# Designing a nanobody against a MazG domain protein

The starting design was a 122-residue nanobody set against a Pseudomonadota protein containing the putative catalytic core domain of the NTP pyrophosphohydrolase MazG.

Target sequence: MTFQKKANAWAVACFGEEIARDKAERAHRFLEEALELVQAGGCTASEAHQLVDYVFGRPEGDVAVEIGDVMNTVAMFGTAYDIDIEAAAAIGLNRCWANIEKTRAKRAAKPSFSPLPE

Starting design: QVQLVESGGGLVQPGGSLRLSCAASGFTISDNLMTWVRQAPGKGPEWIADIWDDGTIYRDDSTKGRFTISRDNAKNTLYLQMTSLKPEDTALYYCTAAVDDDNSKVLVKFYRGPGTQVTVSS

Structure prediction before any mutation:
């Protein structure tokens, strides 16, 4: 079983199939974690805002192609920090299981009309 | 077709031990993600441990010194060995499976057993 299928199993167990497959929910959660990653690496909020302007001032790409580029850059990011990204991913997914109730509570507390997590 | 059936629960004194079993049918446990979860009355589910298809095991820190997940692939059965049991361990214990969905490259089917009750009381 691939890691991607294991991640889908957690999302379905945590939120049910509808939320697990909601494209806006997946995009917002991904971006939040990506921002947390670069913050941990020393990226400043000013740098992140400048990148927002740079990216959204350019033509949009294809989702499948961009997923590939994200995977490559996460691998290179991990190499720069001497981190085995497959090991880190497995540990992170197990922590998701350990926090399943806390994660459900955080999601339920968000306003239903807000597209972004706090 | 897919079934998970837990057994081995019961009443035990503090400090005692139990071995829980989860007999699986309709799929091969060694090809899939298997998990033990517990739920006390009035509380949400609490993840205990999982065993991945490659045999890798992860365990919750609070119980990892006392609880051990394992499987017997020949019997298609998942186990949870529990030792040094405490009243706080009283809960319904159940296994879950994330089973590969042959109709999808990205999705799994999620299954849960009915559970076995563990009660730790003097």

All structures here were predicted, and all outcomes computed from their interfaces rather than measured. Numbering runs sequentially along each chain, not by an antibody scheme, and residues belong to the binder unless marked as the target's.

The nanobody sat on a largely helical surface. CDR3 lay along target Q4 to A13, with a salt bridge from D100 to target K5 and backbone hydrogen bonds to target K5 and N8. CDR1 and CDR2 met target M1 and K6, while the rings of W47, W52 and Y58 covered the target's stretch from A90 to A98.

## The CDR loops around the target's N-terminus

Trial 1 replaced W to Y at position 52, V to S at position 108 and F to M at position 110. Predicted affinity was lower than for the parent sequence, meaning the best design so far. W52 had rested on target F3, K6 and L93, V108 on target M1, K5 and A9, and F110 on target A13. The variant could not be placed reliably. Lost hydrophobic packing is a possible cause, but no single replacement can be blamed.

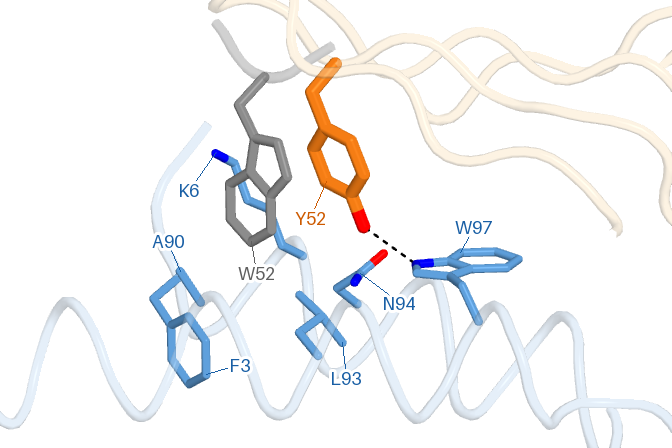
W to Y at position 52 near target F3, K6, L93 and W97, with the old side chain gray, the new one orange and target residues blue. Each close-up shows one of several predicted models, with close polar atoms joined by dashes; the text follows the consensus of the predictions, so the two can differ.

Trial 2 combined N to W at position 32, D to V at position 53 and A to M at position 98, and was predicted to weaken binding. N32 and D53 had touched target M1, with D53 also hydrogen bonding to its backbone and pairing with target K6. A98 had only grazed target M1 and A9. No dependable pose emerged, perhaps because the set added bulk while removing polar contacts.

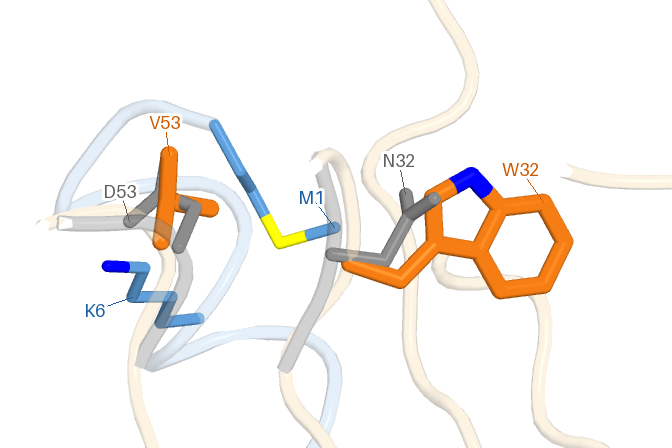
D to V at position 53 and N to W at position 32, overlaid on the parent's pose beside target M1 and K6.

With N to E at position 32, Y to H at position 58 and L to F at position 107, trial 3 was less likely to bind, by the model. N32 had contacted target M1, Y58 target A90 and N94, and L107 target R21. The variant's placement was uncertain, leaving the cause open.

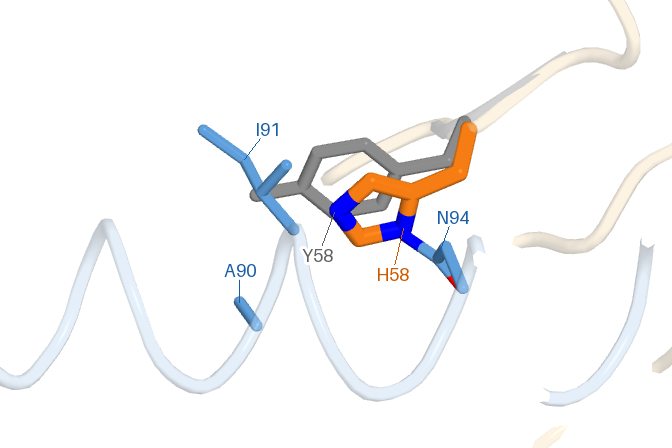
Y to H at position 58, overlaid on the parent's pose near target A90, I91 and N94.

Trial 4, S to R at position 104 alone, lowered predicted affinity. S104 had formed a backbone hydrogen bond with target K5. An arginine might be uncomfortable near the positive target K5 and R21, but there was no trustworthy pose to confirm this.

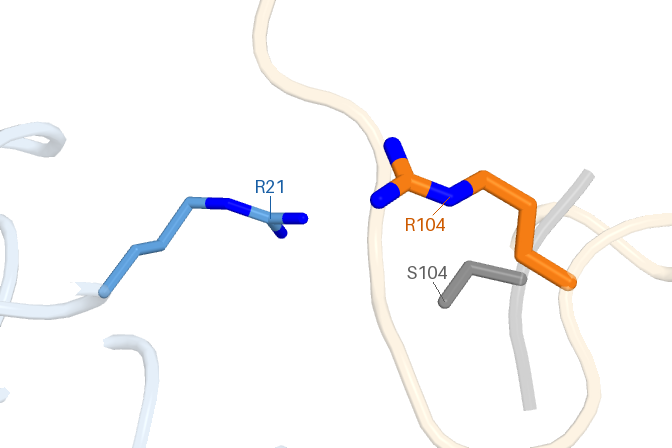
S to R at position 104, with target R21.

Trial 5 brought D to W at position 31, N to S at position 32 and V to Y at position 108. Binding was predicted to weaken. D31 and N32 had bordered target M1, while V108 lay against the target helix, its backbone bonded to target N8. Tyrosine may be too large there, although the variant had no reliable pose and the replacements were not separated.

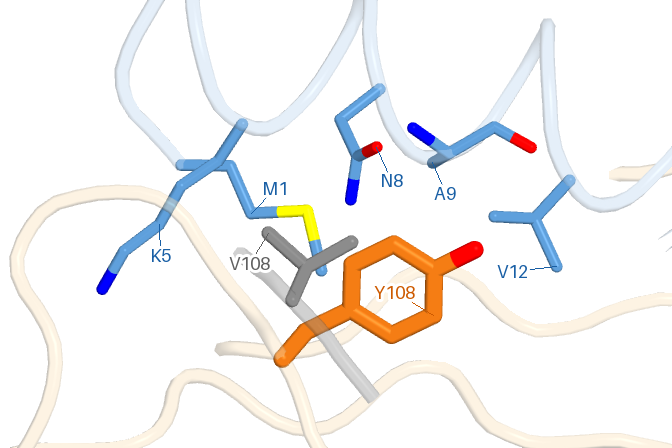
V to Y at position 108 among target M1, K5, N8, A9 and V12.

In trial 6, D to I at position 53 made binding less likely, by the model. Isoleucine can supply neither the aspartate's hydrogen bond to the target M1 backbone nor its salt bridge to target K6. The complex became uncertain, suggesting that this site prefers a polar group. The starting design remained the parent sequence.

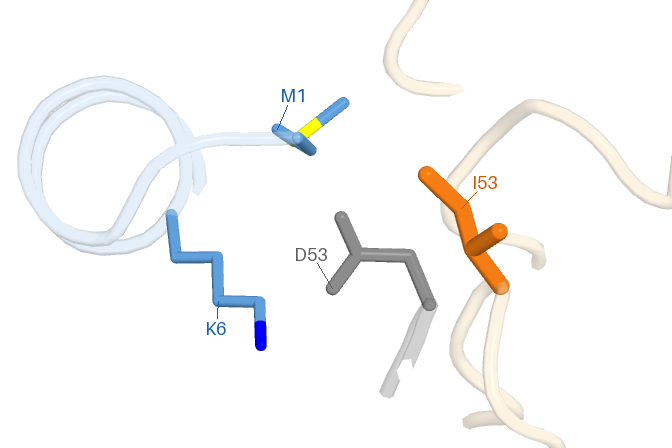
D to I at position 53 beside target M1 and K6.

## The loops along the target's helices

Trial 7 joined D to H at position 50, S to R at position 104 and L to T at position 107. Predicted affinity was higher, and this became the parent sequence. Where D50 had only brushed target N94 and W97, H50 packed against that tryptophan. T107 lay on target N8, whereas leucine had reached target R21, and R104 made no lasting contact.

Elsewhere, W47 exchanged target A98 for I100, W52 left target L93, and E46 came against the like-charged target E101. D53 lost its salt bridge but kept its hydrogen bond. Since R104 alone had been unfavorable, H50 or T107 plausibly supplied the gain, though neither was isolated.

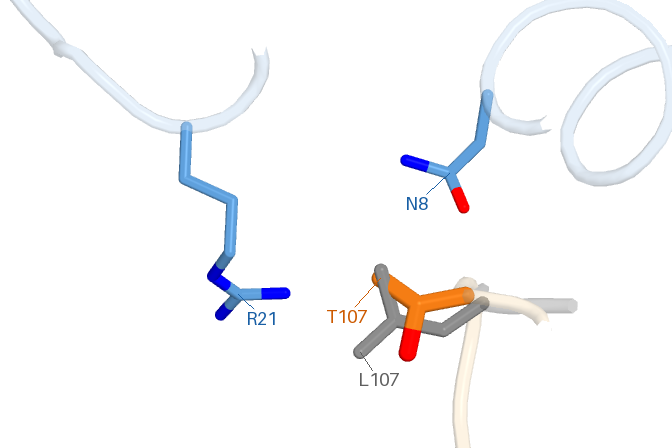
L to T at position 107, with target N8 and R21.

Trial 8 made the replacements D to L at position 53, Y to R at position 58 and V to I at position 106. Predicted affinity was far lower. In the parent sequence, D53 bonded to target M1, Y58 covered target N94, W97 and A98, and V106 touched target Q4. The variant found no convincing pose, possibly because it gave up a hydrogen bond and an aromatic surface together.

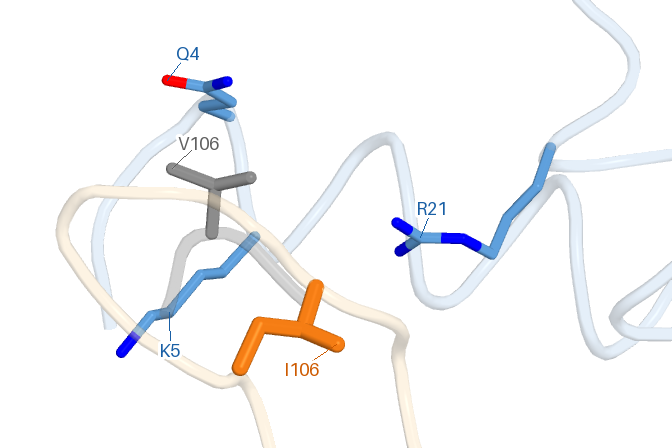
V to I at position 106, overlaid on the parent's pose near target Q4, K5 and R21.

F to M at position 110, alone in trial 9, was predicted to strengthen binding and was carried forward. Phenylalanine had spanned target A9, V12 and A13, while methionine touched only target V12. A salt bridge from D54 to target K6 also went, as did the contact of Y58 with target W97. A flexible side chain may fit this nonpolar patch more easily, but the contacts do not explain the gain.

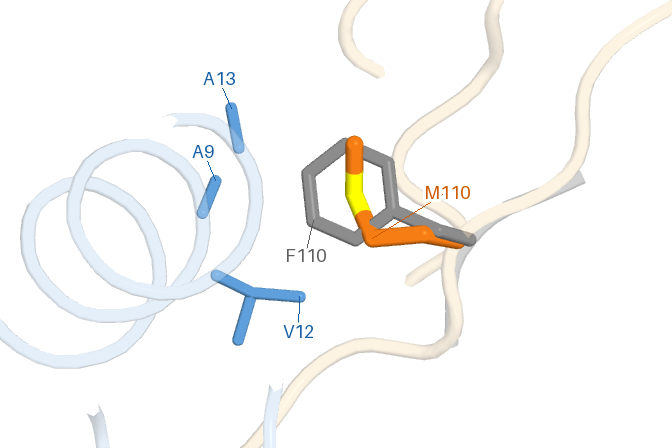
F to M at position 110 beside target A9, V12 and A13.

Trial 10, S to G at position 30, left predicted affinity about unchanged, and the parent sequence stayed. Neither residue at this CDR1 position held a contact with the target, which probably explains the indifference.

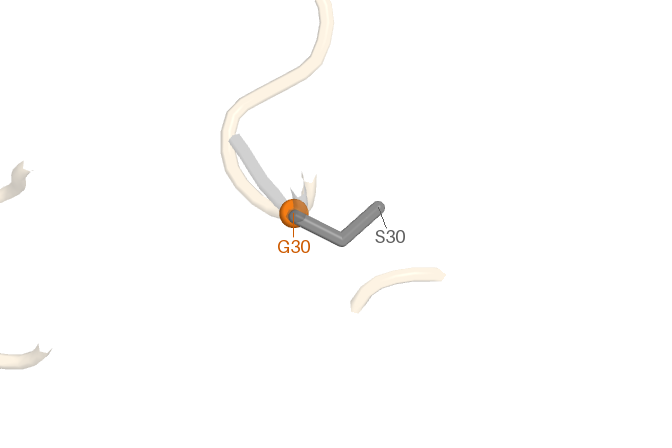
S to G at position 30, with no target residue near enough to draw.

Trial 11 combined W to Y at position 52, Y to F at position 58 and K to T at position 109. The variant was more likely to bind, by the model, and became the parent sequence. W52 had leaned on target M1, K6 and W97. Y52 stayed on the lysine and hydrogen bonded to the tryptophan, while F58 covered target W97 as well as A98.

Position 109 had no persistent contact before or after. L33 shifted from target W97 to M1, and E46 moved clear of target E101. A better fit around target W97 and relief of that charge repulsion may both have helped.

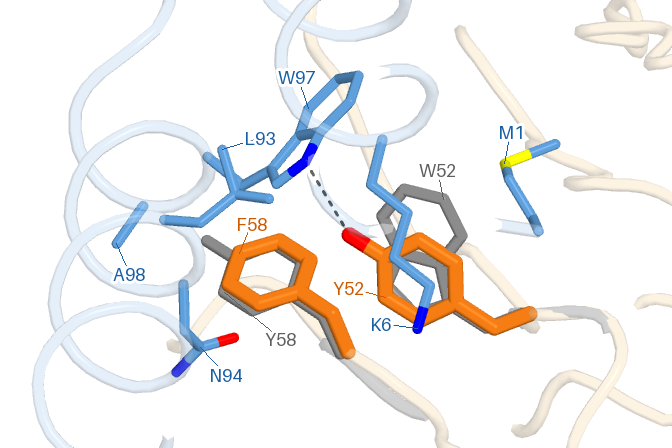
W to Y at position 52 and Y to F at position 58, with target M1, K6, W97 and A98.

## CDR3 and the edge of CDR2 near target K5

Trial 12 introduced D to S at position 54, A to D at position 98 and D to E at position 102, and predicted affinity fell. S54 lost a faint contact with target K6, D98 put a charge against the nonpolar target A9, and E102 lacked the backbone hydrogen bond of D102 to target K5. K105 lost its own bond to that lysine, M110 left target V12, and R104 approached the like-charged target R21. Together these suggest that CDR3 sat less well.

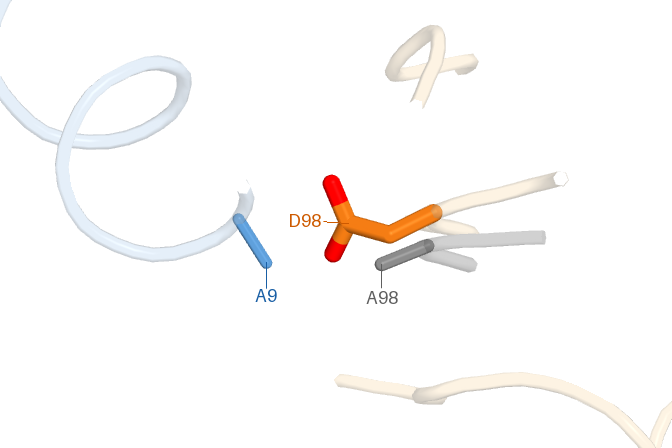
A to D at position 98 next to target A9.

With N to S at position 32, D to L at position 54 and T to V at position 107, trial 13 was far less likely to bind, by the model. Locally little changed: S32 still skimmed target M1, V107 still lay on target N8, and L54 gave up a marginal contact with target K6. Y52 lost its hydrogen bond to target W97 and D53 its packing on target M1, though V108 and M110 gained packing. The losses may have contributed, but hardly explain so large a drop.

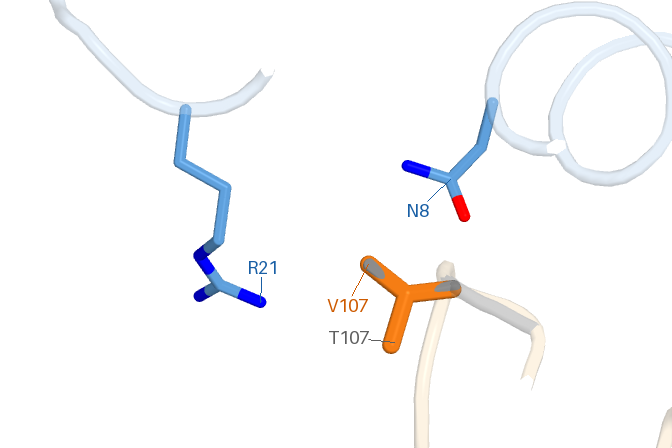
T to V at position 107, with target N8 and R21.

Trial 14, D to F at position 100, was predicted to weaken binding. The ring packed against target M1 and K5, but the salt bridge to that lysine was gone. So were the K105 backbone bond to it and the contact of T107 with target N8. New contacts from L33, Y52 and V106 apparently could not make up for the charge pair.

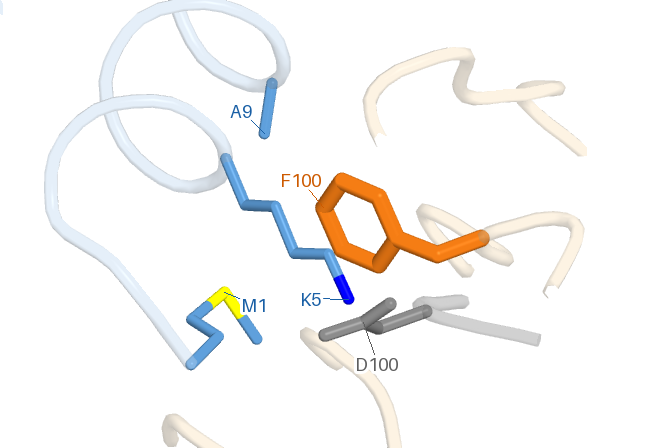
D to F at position 100 among target M1, K5 and A9.

## The patches at target W97 and N8

In trial 15, F to S at position 58 gave lower predicted affinity. Serine hydrogen bonded to target N94 but no longer covered target W97 and A98, and W47 lost touch with target R104. Ring packing seems to have been worth more here than the new polar bond.

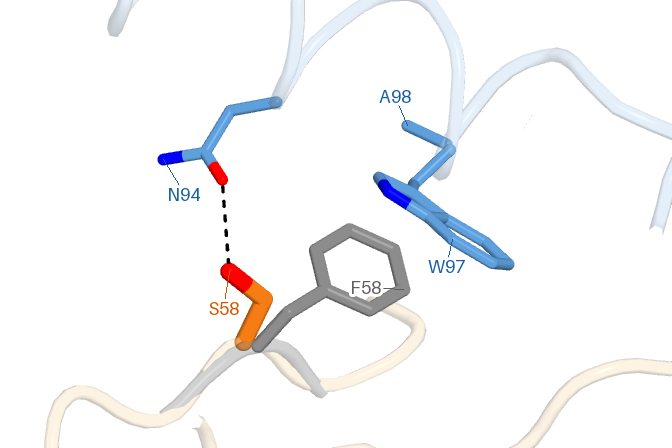
F to S at position 58 near target N94, W97 and A98.

Trial 16 combined H to V at position 50, V to Q at position 106 and V to D at position 108, which was predicted to weaken binding greatly. H50 had lain on target W97, V106 on target Q4, and V108 on target K5 and A9. No credible pose remained. Removing a ring and putting a charge into a packed site could each be costly, but their shares are unknown.

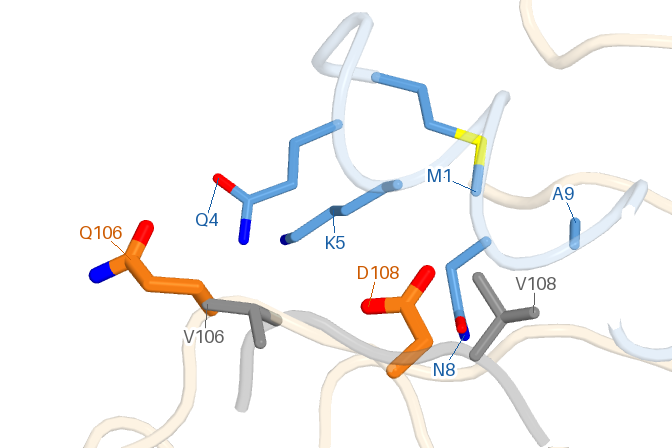
V to D at position 108 and V to Q at position 106, with target M1, Q4, K5, N8 and A9.

## The whole interface

The best design came from trial 11, with far higher predicted affinity than the start and a confidently modelled interface. It carried H50, R104 and T107 from trial 7, M110 from trial 9, and Y52, F58 and T109 from trial 11.

Final design: QVQLVESGGGLVQPGGSLRLSCAASGFTISDNLMTWVRQAPGKGPEWIAHIYDDGTIFRDDSTKGRFTISRDNAKNTLYLQMTSLKPEDTALYYCTAAVDDDNRKVTVTMYRGPGTQVTVSS

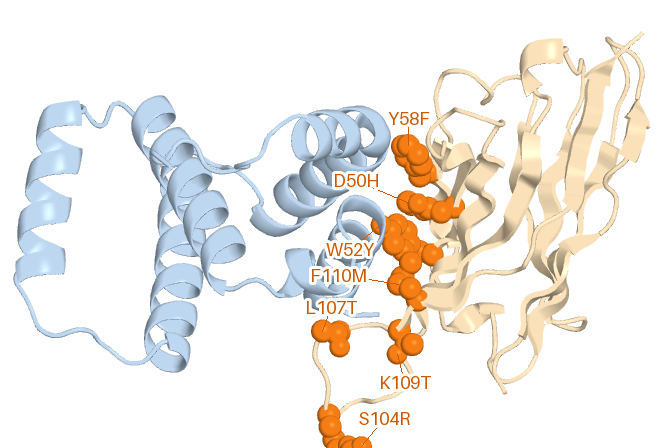
The final complex, with the target pale blue, the binder pale orange and side chains that differ from the start as orange spheres.

The predictions favored rings around target W97: W47, H50 and F58 for packing, and Y52 for a hydrogen bond. At the target's N-terminal end they favored a hydrogen bond acceptor at position 53 for the M1 backbone, a negative charge at position 100 for K5, and a CDR3 backbone able to bond to K5 and N8. Compact V106, T107 and V108 lined that helix, with a flexible, nonpolar M110 on target V12.

They disfavored hydrophobic replacements of D53 or D100 and a small polar residue at position 58. Serine, tyrosine and aspartate at position 108 also looked unpromising, though each was tried only in combination. Such evidence calls for care, since Y52, R104 and M110 all appeared in unfavorable variants before joining the best design.